Varying a nanobody against a DUF4174 domain-containing protein

The target is a DUF4174 domain-containing protein from Cyanobacteriota: MGMQSGTETKSSFHLDNYQWHYRALLIFSPTEQDSDFQEQIMLLRREQGGLQERELKLVYLFQDGESHADQTAISEPIAEQIRMQFAVEPDEFAVILVGKDGTQKHRYAKPISARELFGAVDAMAMRQYEMQHKR

The starting nanobody, numbered sequentially rather than by an antibody scheme, is: QVQLQESGGGLVQAGGSLRLSCAASGTIGSNYLMGWYRQAPGKEREFVAAINYNGRADYADSVKGRFTISRDNAKNTVYLQMNSLKPEDTAVYYCAVWRVYSLPDNEADYWGQGTQVTVSS

In silico complex, binder last:
């Protein structure tokens, strides 16, 4: 559980701020140079429209490297807290899809395609409600 | 500051082949993609191909199966082998470098000056 409210949060990342606003794809990797990480990014690199449509934020979590989301740095203590929260080992590559309710929906041990990712998101009850009521 | 130098452009008959090269003046790290965009007269610049440090490639649908991108990390050089060229491939081809985790593909960190490819029918 991350720390929130009442704490000075200027330039601080906190995953709980996504709850009820965004879905998150947590991409855990030992380093930026990891081959699975490189493949995962390649699979998603031209999918900005699909990610935006689904309000899906990418969160990069490195054991050794600069963790971040969008342009906001994630401090090493916070990245470690998130890694422990989702039970990801230091040398593990993992991709975890978190719903708007803040809960883990899927966990992947290998890179996933945009098609697979969007299919998983589109199958969620809240996503199906959004698609029915969006004009 | 990295400078990119393209070469290998020219005039070729439809059905022919060309090989483009792009050499970087400095080291391109493993967290960068190298690739190619093209711009035909009166059109917006469009993505052609990209390749990561590990040799994984991505292609625009219009060139898939005809073009092959490759990368020599020791020489900081990317290549584009263009086969079965069509008149609609005529454009200025630009070498580009950008970070692997950047989702907006339109904003490369570095651009080359471009090399003209003209495919006659």
């Amino acid at each position: 559980m991350g720390m929130q409210s009442g704490t000075e949060t200027k330039s601080s990342f906190h995953l709980d701020n996504y709850q009820w606003h965004y879905r998150a794809l947590l991409i855990f990797s030992p380093t930026e140079q990891d081959s699975d990480f490189q493949e995962q990014i390649m699979l998603l690199r031209r999918e900005q429209g699909g990610l935006q449509e689904r309000e899906l934020k990418l969160v990069y979590l490195f054991q050794d490297g600069e963790s971040h989301a969008d342009q906001t740095a994630i401090s090493e203590p916070i990245a470690e807290q998130i890694r422990m929260q989702f039970a990801v080992e230091p040398d593990e590559f993992a991709v975890i899809l978190v719903g708007k309710d803040g809960t883990q929906k899927h966990r992947y041990a290998k890179p996933i395609s945009a098609r697979e990712l969007f299919g998983a998101v589109d199958a969620m009850a809240m996503r199906q409600y959004e698609m029915q009521h969006k004009r | 500051q990295v400078q990119l130098q393209e070469s290998g452009g020219g005039l070729v008959q439809a059905g022919g082949s060309l090989r483009l090269s792009c050499a970087a003046s400095g080291t391109i790290g493993s967290n960068y993609l190298m690739g190619w965009y093209r711009q035909a007269p009166g059109k917006e610049r469009e993505f052609v191909a990209a390749i990561n440090y590990n040799g994984r490639a991505d292609y625009a649908d219009s060139v898939k199966g005809r073009f092959t991108i490759s990368r020599d990390n020791a020489k900081n050089t990317v290549y584009l082998q263009m086969n079965s060229l069509k008149p609609e491939d005529t454009a200025v081809y630009y070498c580009a470098v950008w970070r692997v985790y950047s989702l907006p593909d339109n904003e490369a960190d570095y651009w080359g000056q471009g090399t003209q490819v003209t495919v006659s029918s």

All structures and binding effects here are computed, not measured.

For the binder carrying N54M/D58E, predicted association with the target is disfavored relative to the starting design, which remains the incumbent. In the binder's CDR2, Asn54 only grazes the target, while Asp58 forms salt bridges with the target's Arg45 and Arg46. Glutamate keeps the charge but adds length, which may upset that pairing. The variant cannot be placed reliably, so this is conjecture.

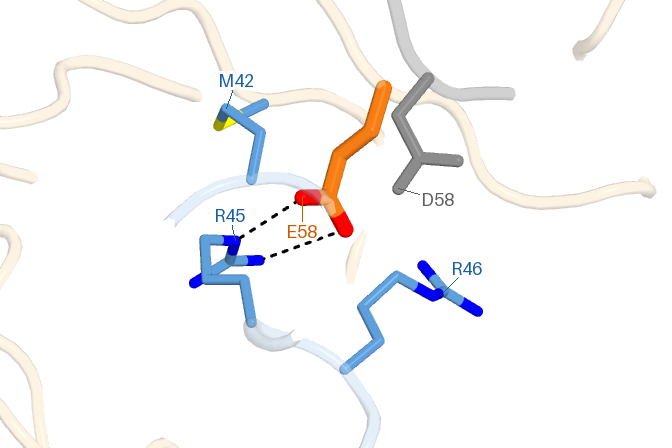
D58E is shown with the old side chain in gray, the new one in orange, and the target's Met42, Arg45 and Arg46 in blue. The close-ups each come from a single predicted structure, whose polar contacts are dashed; the discussion ignores those that don't recur across predictions.

Predicted binding with L33I/D58P worsens. The binder's Leu33, in CDR1, rests against the target's Met42 and Arg45, and isoleucine moves its branch closer to the backbone. Proline removes the charge behind the salt bridges at position 58. With no dependable model of the complex, either substitution could be responsible.

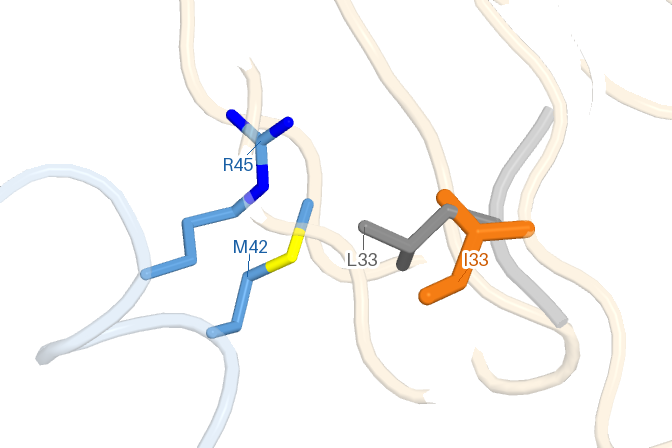
L33I is shown near the target's Met42 and Arg45, with the variant laid onto the earlier design's pose.

With N54H/P104Y in place, the binder is expected to bind far better. Where asparagine hardly made contact, His54 hydrogen-bonds to the backbone of the target's Gln33 and lies against Ser35 and Gln38. In CDR3, Pro104 had no lasting contact, whereas Tyr104 packs against and hydrogen-bonds to the target's Gln48. The binder's Arg99 also gains a salt bridge with the target's Glu32. Both larger side chains seem to reach underused surface, and the pair is carried forward.

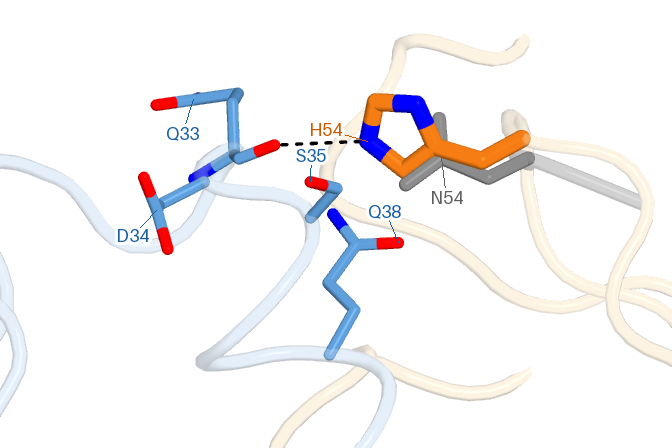
N54H is shown beside the target's Gln33, Asp34, Ser35 and Gln38.

Next comes Y59E/V100L: computed binding deteriorates versus the new incumbent. In CDR2, Glu59 loses the hydrogen bond that Tyr59's backbone made to the target's Arg46. In CDR3, Leu100 keeps valine's contact with the target's Gln38 and adds Ile41, but the binder's Tyr101 and Ser102 lose backbone hydrogen bonds to the target. The longer side chain may be displacing its own loop.

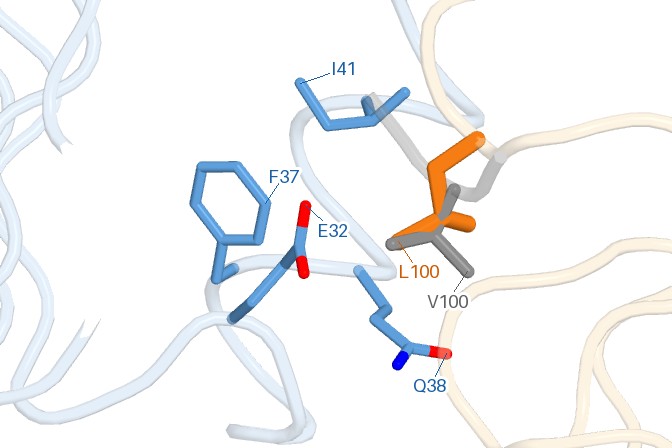
V100L is shown among the target's Glu32, Phe37, Gln38 and Ile41.

For the binder carrying N52S/R56L, modelled association is less favorable than for the incumbent. Ser52, like the asparagine before it, only brushes the target's Gln38 and Met42. Also in CDR2, Leu56 preserves arginine's packing against the target's Glu39 and Met42 but cannot form its salt bridge with Glu39. The contacts do not settle which substitution carries the cost.

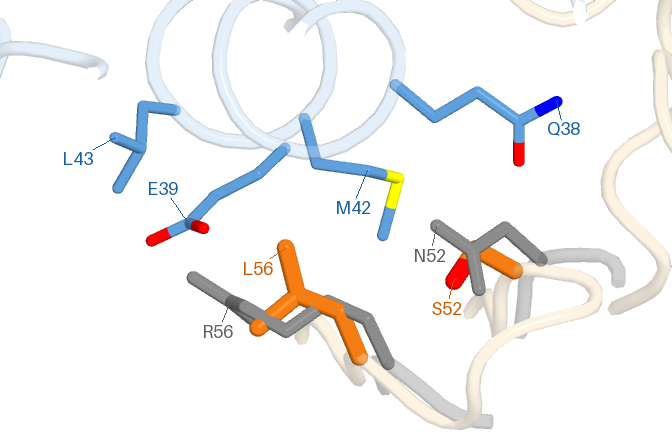
R56L and N52S are shown with the target's Gln38, Glu39, Met42 and Leu43.

Predicted binding with L33A/H54A worsens sharply. Alanine strips away both the leucine that met the target's Met42 and Arg45 and the histidine that engaged its Gln33, Ser35 and Gln38. No convincing bound arrangement emerges, perhaps because methyl groups leave too much space unfilled.

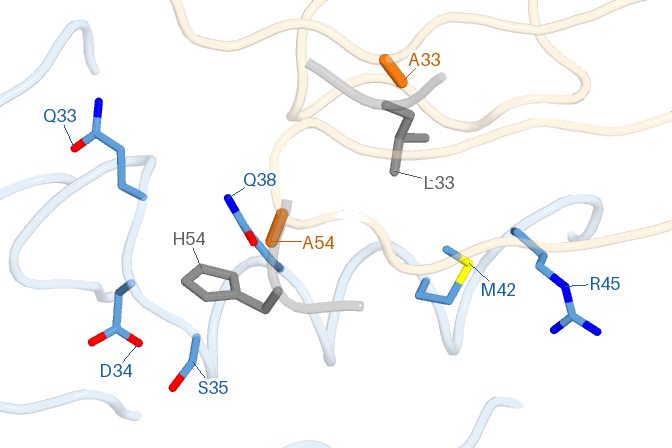
H54A and L33A are shown with the target's Gln33, Ser35, Gln38, Met42 and Arg45.

With L33V/R56L in place, the binder is predicted to bind better, and this variant becomes the incumbent. Val33 keeps contact with the target's Met42 but lets go of Arg45, while Leu56 again packs without a salt bridge. The binder's Asn52 now settles against Met42, and its Asn31 gains hydrogen bonds to the target's Glu32 and Gln33. The salt bridge at position 56 thus looks dispensable, and nonpolar side chains may suit the methionine. Since R56L fares worse alongside N52S, its partner substitution appears to matter.

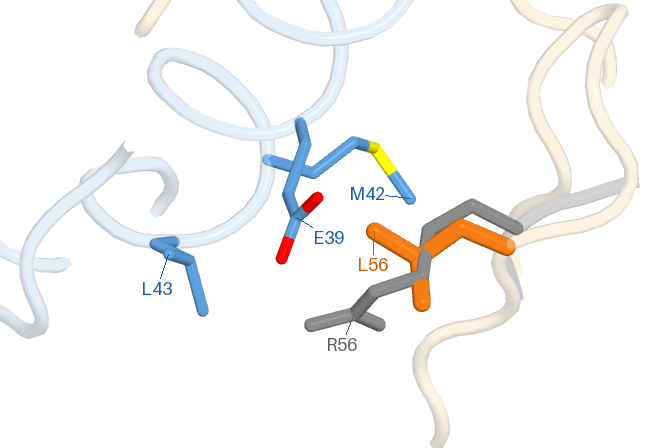
R56L is shown next to the target's Glu39, Met42 and Leu43.

Then comes W98Y/V100Q: computed binding deteriorates greatly versus the incumbent. In CDR3, Tyr98 keeps tryptophan's packing against the target's Arg45 and adds a hydrogen bond. Gln100 reaches further than valine, hydrogen-bonding to the target's Gln38 and the backbone of Glu32. These gains do not explain the result, though the binder's Tyr101 does lose its backbone hydrogen bond to the target's Tyr60. Polar groups must shed water to enter an interface, and the new bonds may not repay that cost.

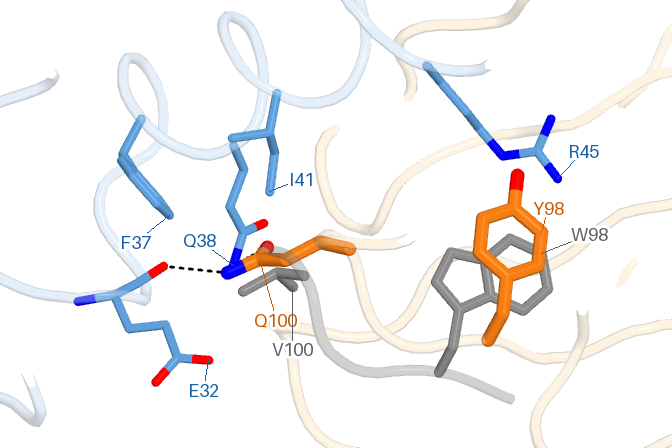
V100Q and W98Y are shown with the target's Glu32, Phe37, Gln38, Ile41 and Arg45.

For the binder carrying N52F/A57G, predicted association is strongly disfavored. Phe52 adds the target's Gln38 to asparagine's contact with Met42, while the binder's His54 loses its packing against the target's Ser35 and Gln38. The bulky ring may be crowding its neighbor out. Gly57, like alanine, scarcely meets the target but could loosen CDR2.

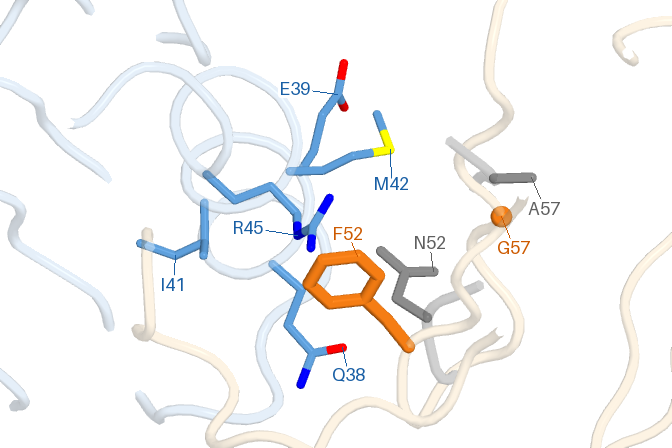
N52F and A57G are shown near the target's Gln38, Glu39, Ile41, Met42 and Arg45.

Modelled binding with H54R/L56R becomes much worse. Arg54 retains histidine's contacts with the target's Gln33 and Ser35 but not Gln38, and the binder's Asn31 loses its hydrogen bond to the target's Glu32. Arg56 restores the salt bridge with the target's Glu39 without rescuing the variant. A flexible arginine may fit position 54 less well than a compact ring.

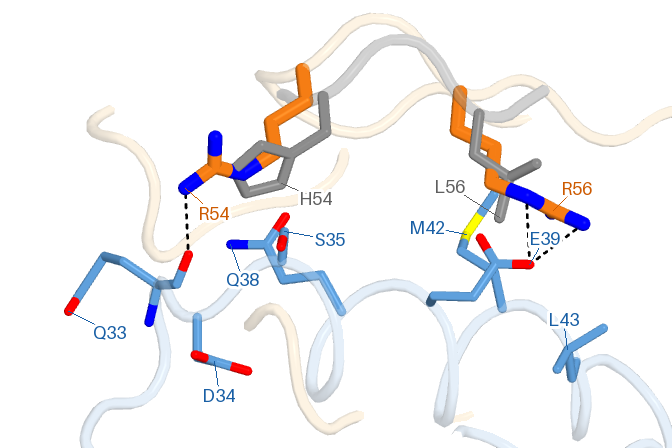
H54R and L56R are shown with the target's Gln33, Ser35, Gln38, Glu39 and Met42.

With H54N/Y104P in place, the binder is expected to bind far worse. Back at their starting identities, Asn54 only skims the patch that histidine engaged, and Pro104 touches the target's Leu51 instead of Gln48. The reversal supports the value of the histidine and tyrosine together without separating their contributions.

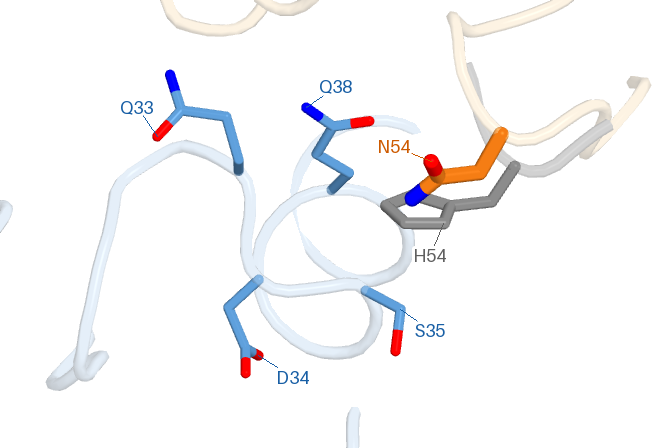
H54N is shown beside the target's Gln33, Asp34, Ser35 and Gln38.

Next is N31H/V100K: predicted binding deteriorates steeply versus the incumbent. Asn31, in CDR1, had hydrogen-bonded to the target's Glu32 and Gln33, and Val100 had rested against its Gln38. A lysine near Glu32 might seem attractive, but the variant finds no reliable placement. The larger side chains may simply not fit.

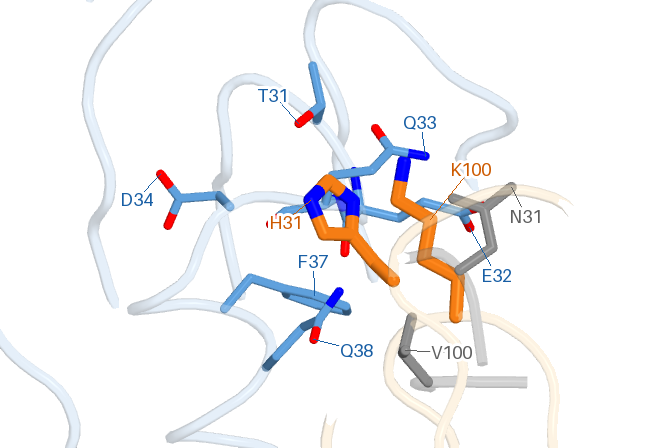
V100K and N31H are shown near the target's Glu32, Gln33, Phe37 and Gln38, with the variant laid onto the earlier design's pose.

For the binder carrying Y59P/A108I, computed association is favored over the incumbent, and both substitutions are kept. Pro59 gives up the backbone hydrogen bond to the target's Arg46. In CDR3, Ile108 just grazes the target's Arg45, where alanine had no stable contact. Other contacts disappear too, including that of the binder's His54 with the target's Gln38, so the contacts do not explain the gain. Proline may help by stiffening the backbone.

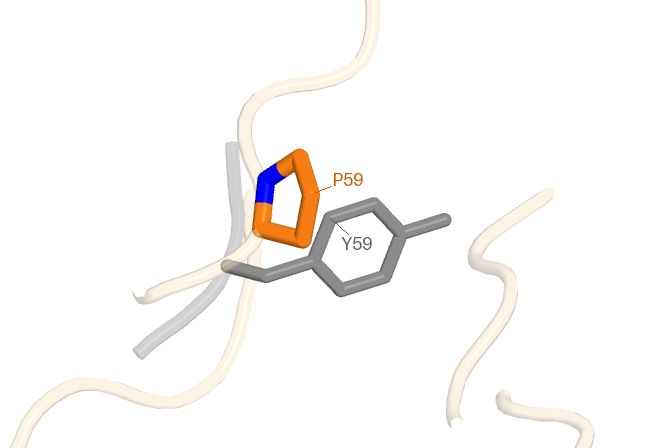
Y59P is shown with no target residue close enough to be drawn.

Predicted binding with Y101F/D105P worsens. In CDR3, Phe101 keeps tyrosine's packing against the target's Glu32, Phe37, Tyr60 and His68, along with the backbone hydrogen bond to Tyr60. Pro105 loses aspartate's salt bridge with the target's Arg45 and hardly reaches Gln48. The missing charge is the likelier cause, though it is not tested alone.

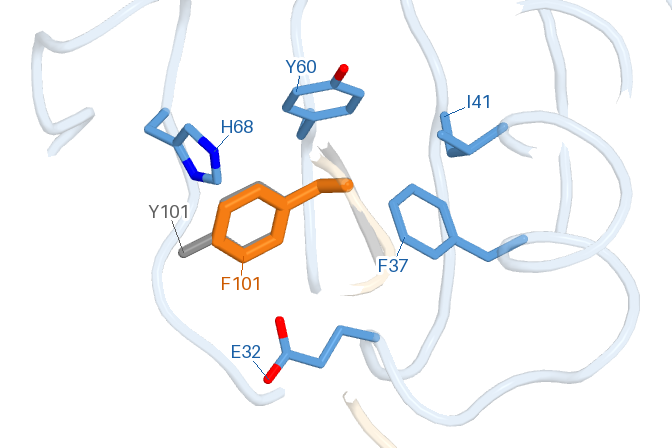
Y101F is shown among the target's Glu32, Phe37, Ile41, Tyr60 and His68.

With R99F/S102N in place, the binder is expected to bind much more weakly. Phe99 abandons arginine's salt bridge with the target's Glu32 and finds no lasting contact. Asn102 makes a backbone hydrogen bond to the target's Arg45, which serine only brushed, but the binder's Tyr101 and Leu103 lose their respective bond to the target's Tyr60 and packing against its Leu44. Losing the charge pair may unsettle this stretch of CDR3.

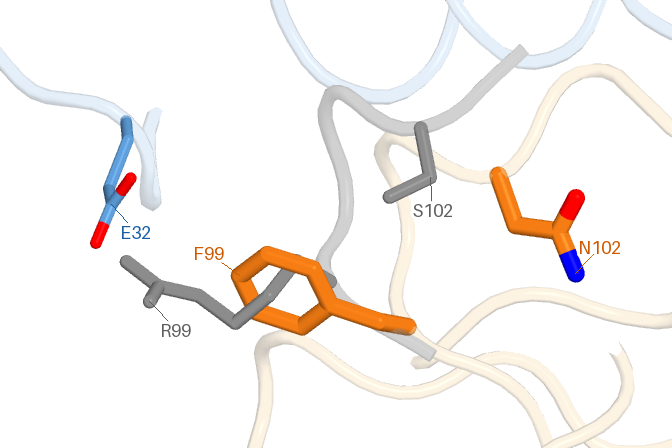
S102N and R99F are shown with the target's Glu32.

The best design overall carries L33V/N54H/R56L/Y59P/P104Y/A108I and is predicted to bind far better than the start, with a confidently modelled interface: QVQLQESGGGLVQAGGSLRLSCAASGTIGSNYVMGWYRQAPGKEREFVAAINYHGLADPADSVKGRFTISRDNAKNTVYLQMNSLKPEDTAVYYCAVWRVYSLYDNEIDYWGQGTQVTVSS

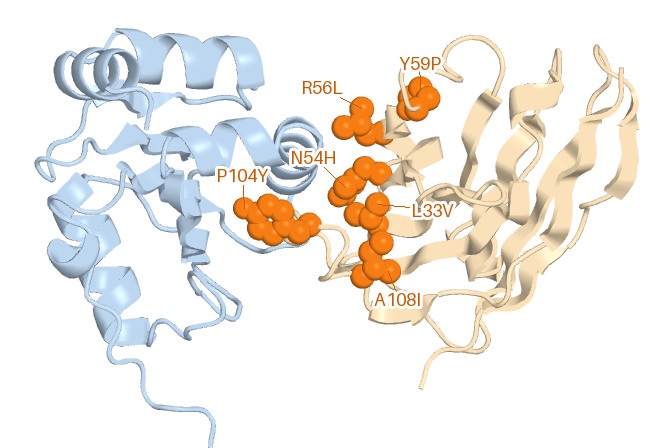
The final complex is shown with the target in pale blue, the binder in pale orange, and side chains that differ from the start as orange spheres.

Against this target, the predictions favor complementary charges at particular sites: binder Arg99 for target Glu32, binder Asp105 for target Arg45, and binder Asp58 and Asp61 for target Arg46. Aromatic binder residues accompany them, with Trp98 and framework Tyr37 meeting Arg45 and framework Phe47 meeting Arg46.

They also favor the binder's His54 and Tyr104 as a pair, reaching the target's Gln33 and Gln48, and its nonpolar Val33 and Leu56 near the target's Met42. The favored designs keep a compact Val100 and an aromatic residue at 101, whose backbone bonds to the target's Tyr60. The binder's Pro59 and Ile108 help together for unclear reasons.

Because the substitutions come in pairs, the warnings are tentative. The predictions disfavor larger side chains at binder positions 31, 52 and 100, alanine at both 33 and 54, and loss of charge at 58, 99 or 105. They give little reason to add a contact that displaces those of its neighbors.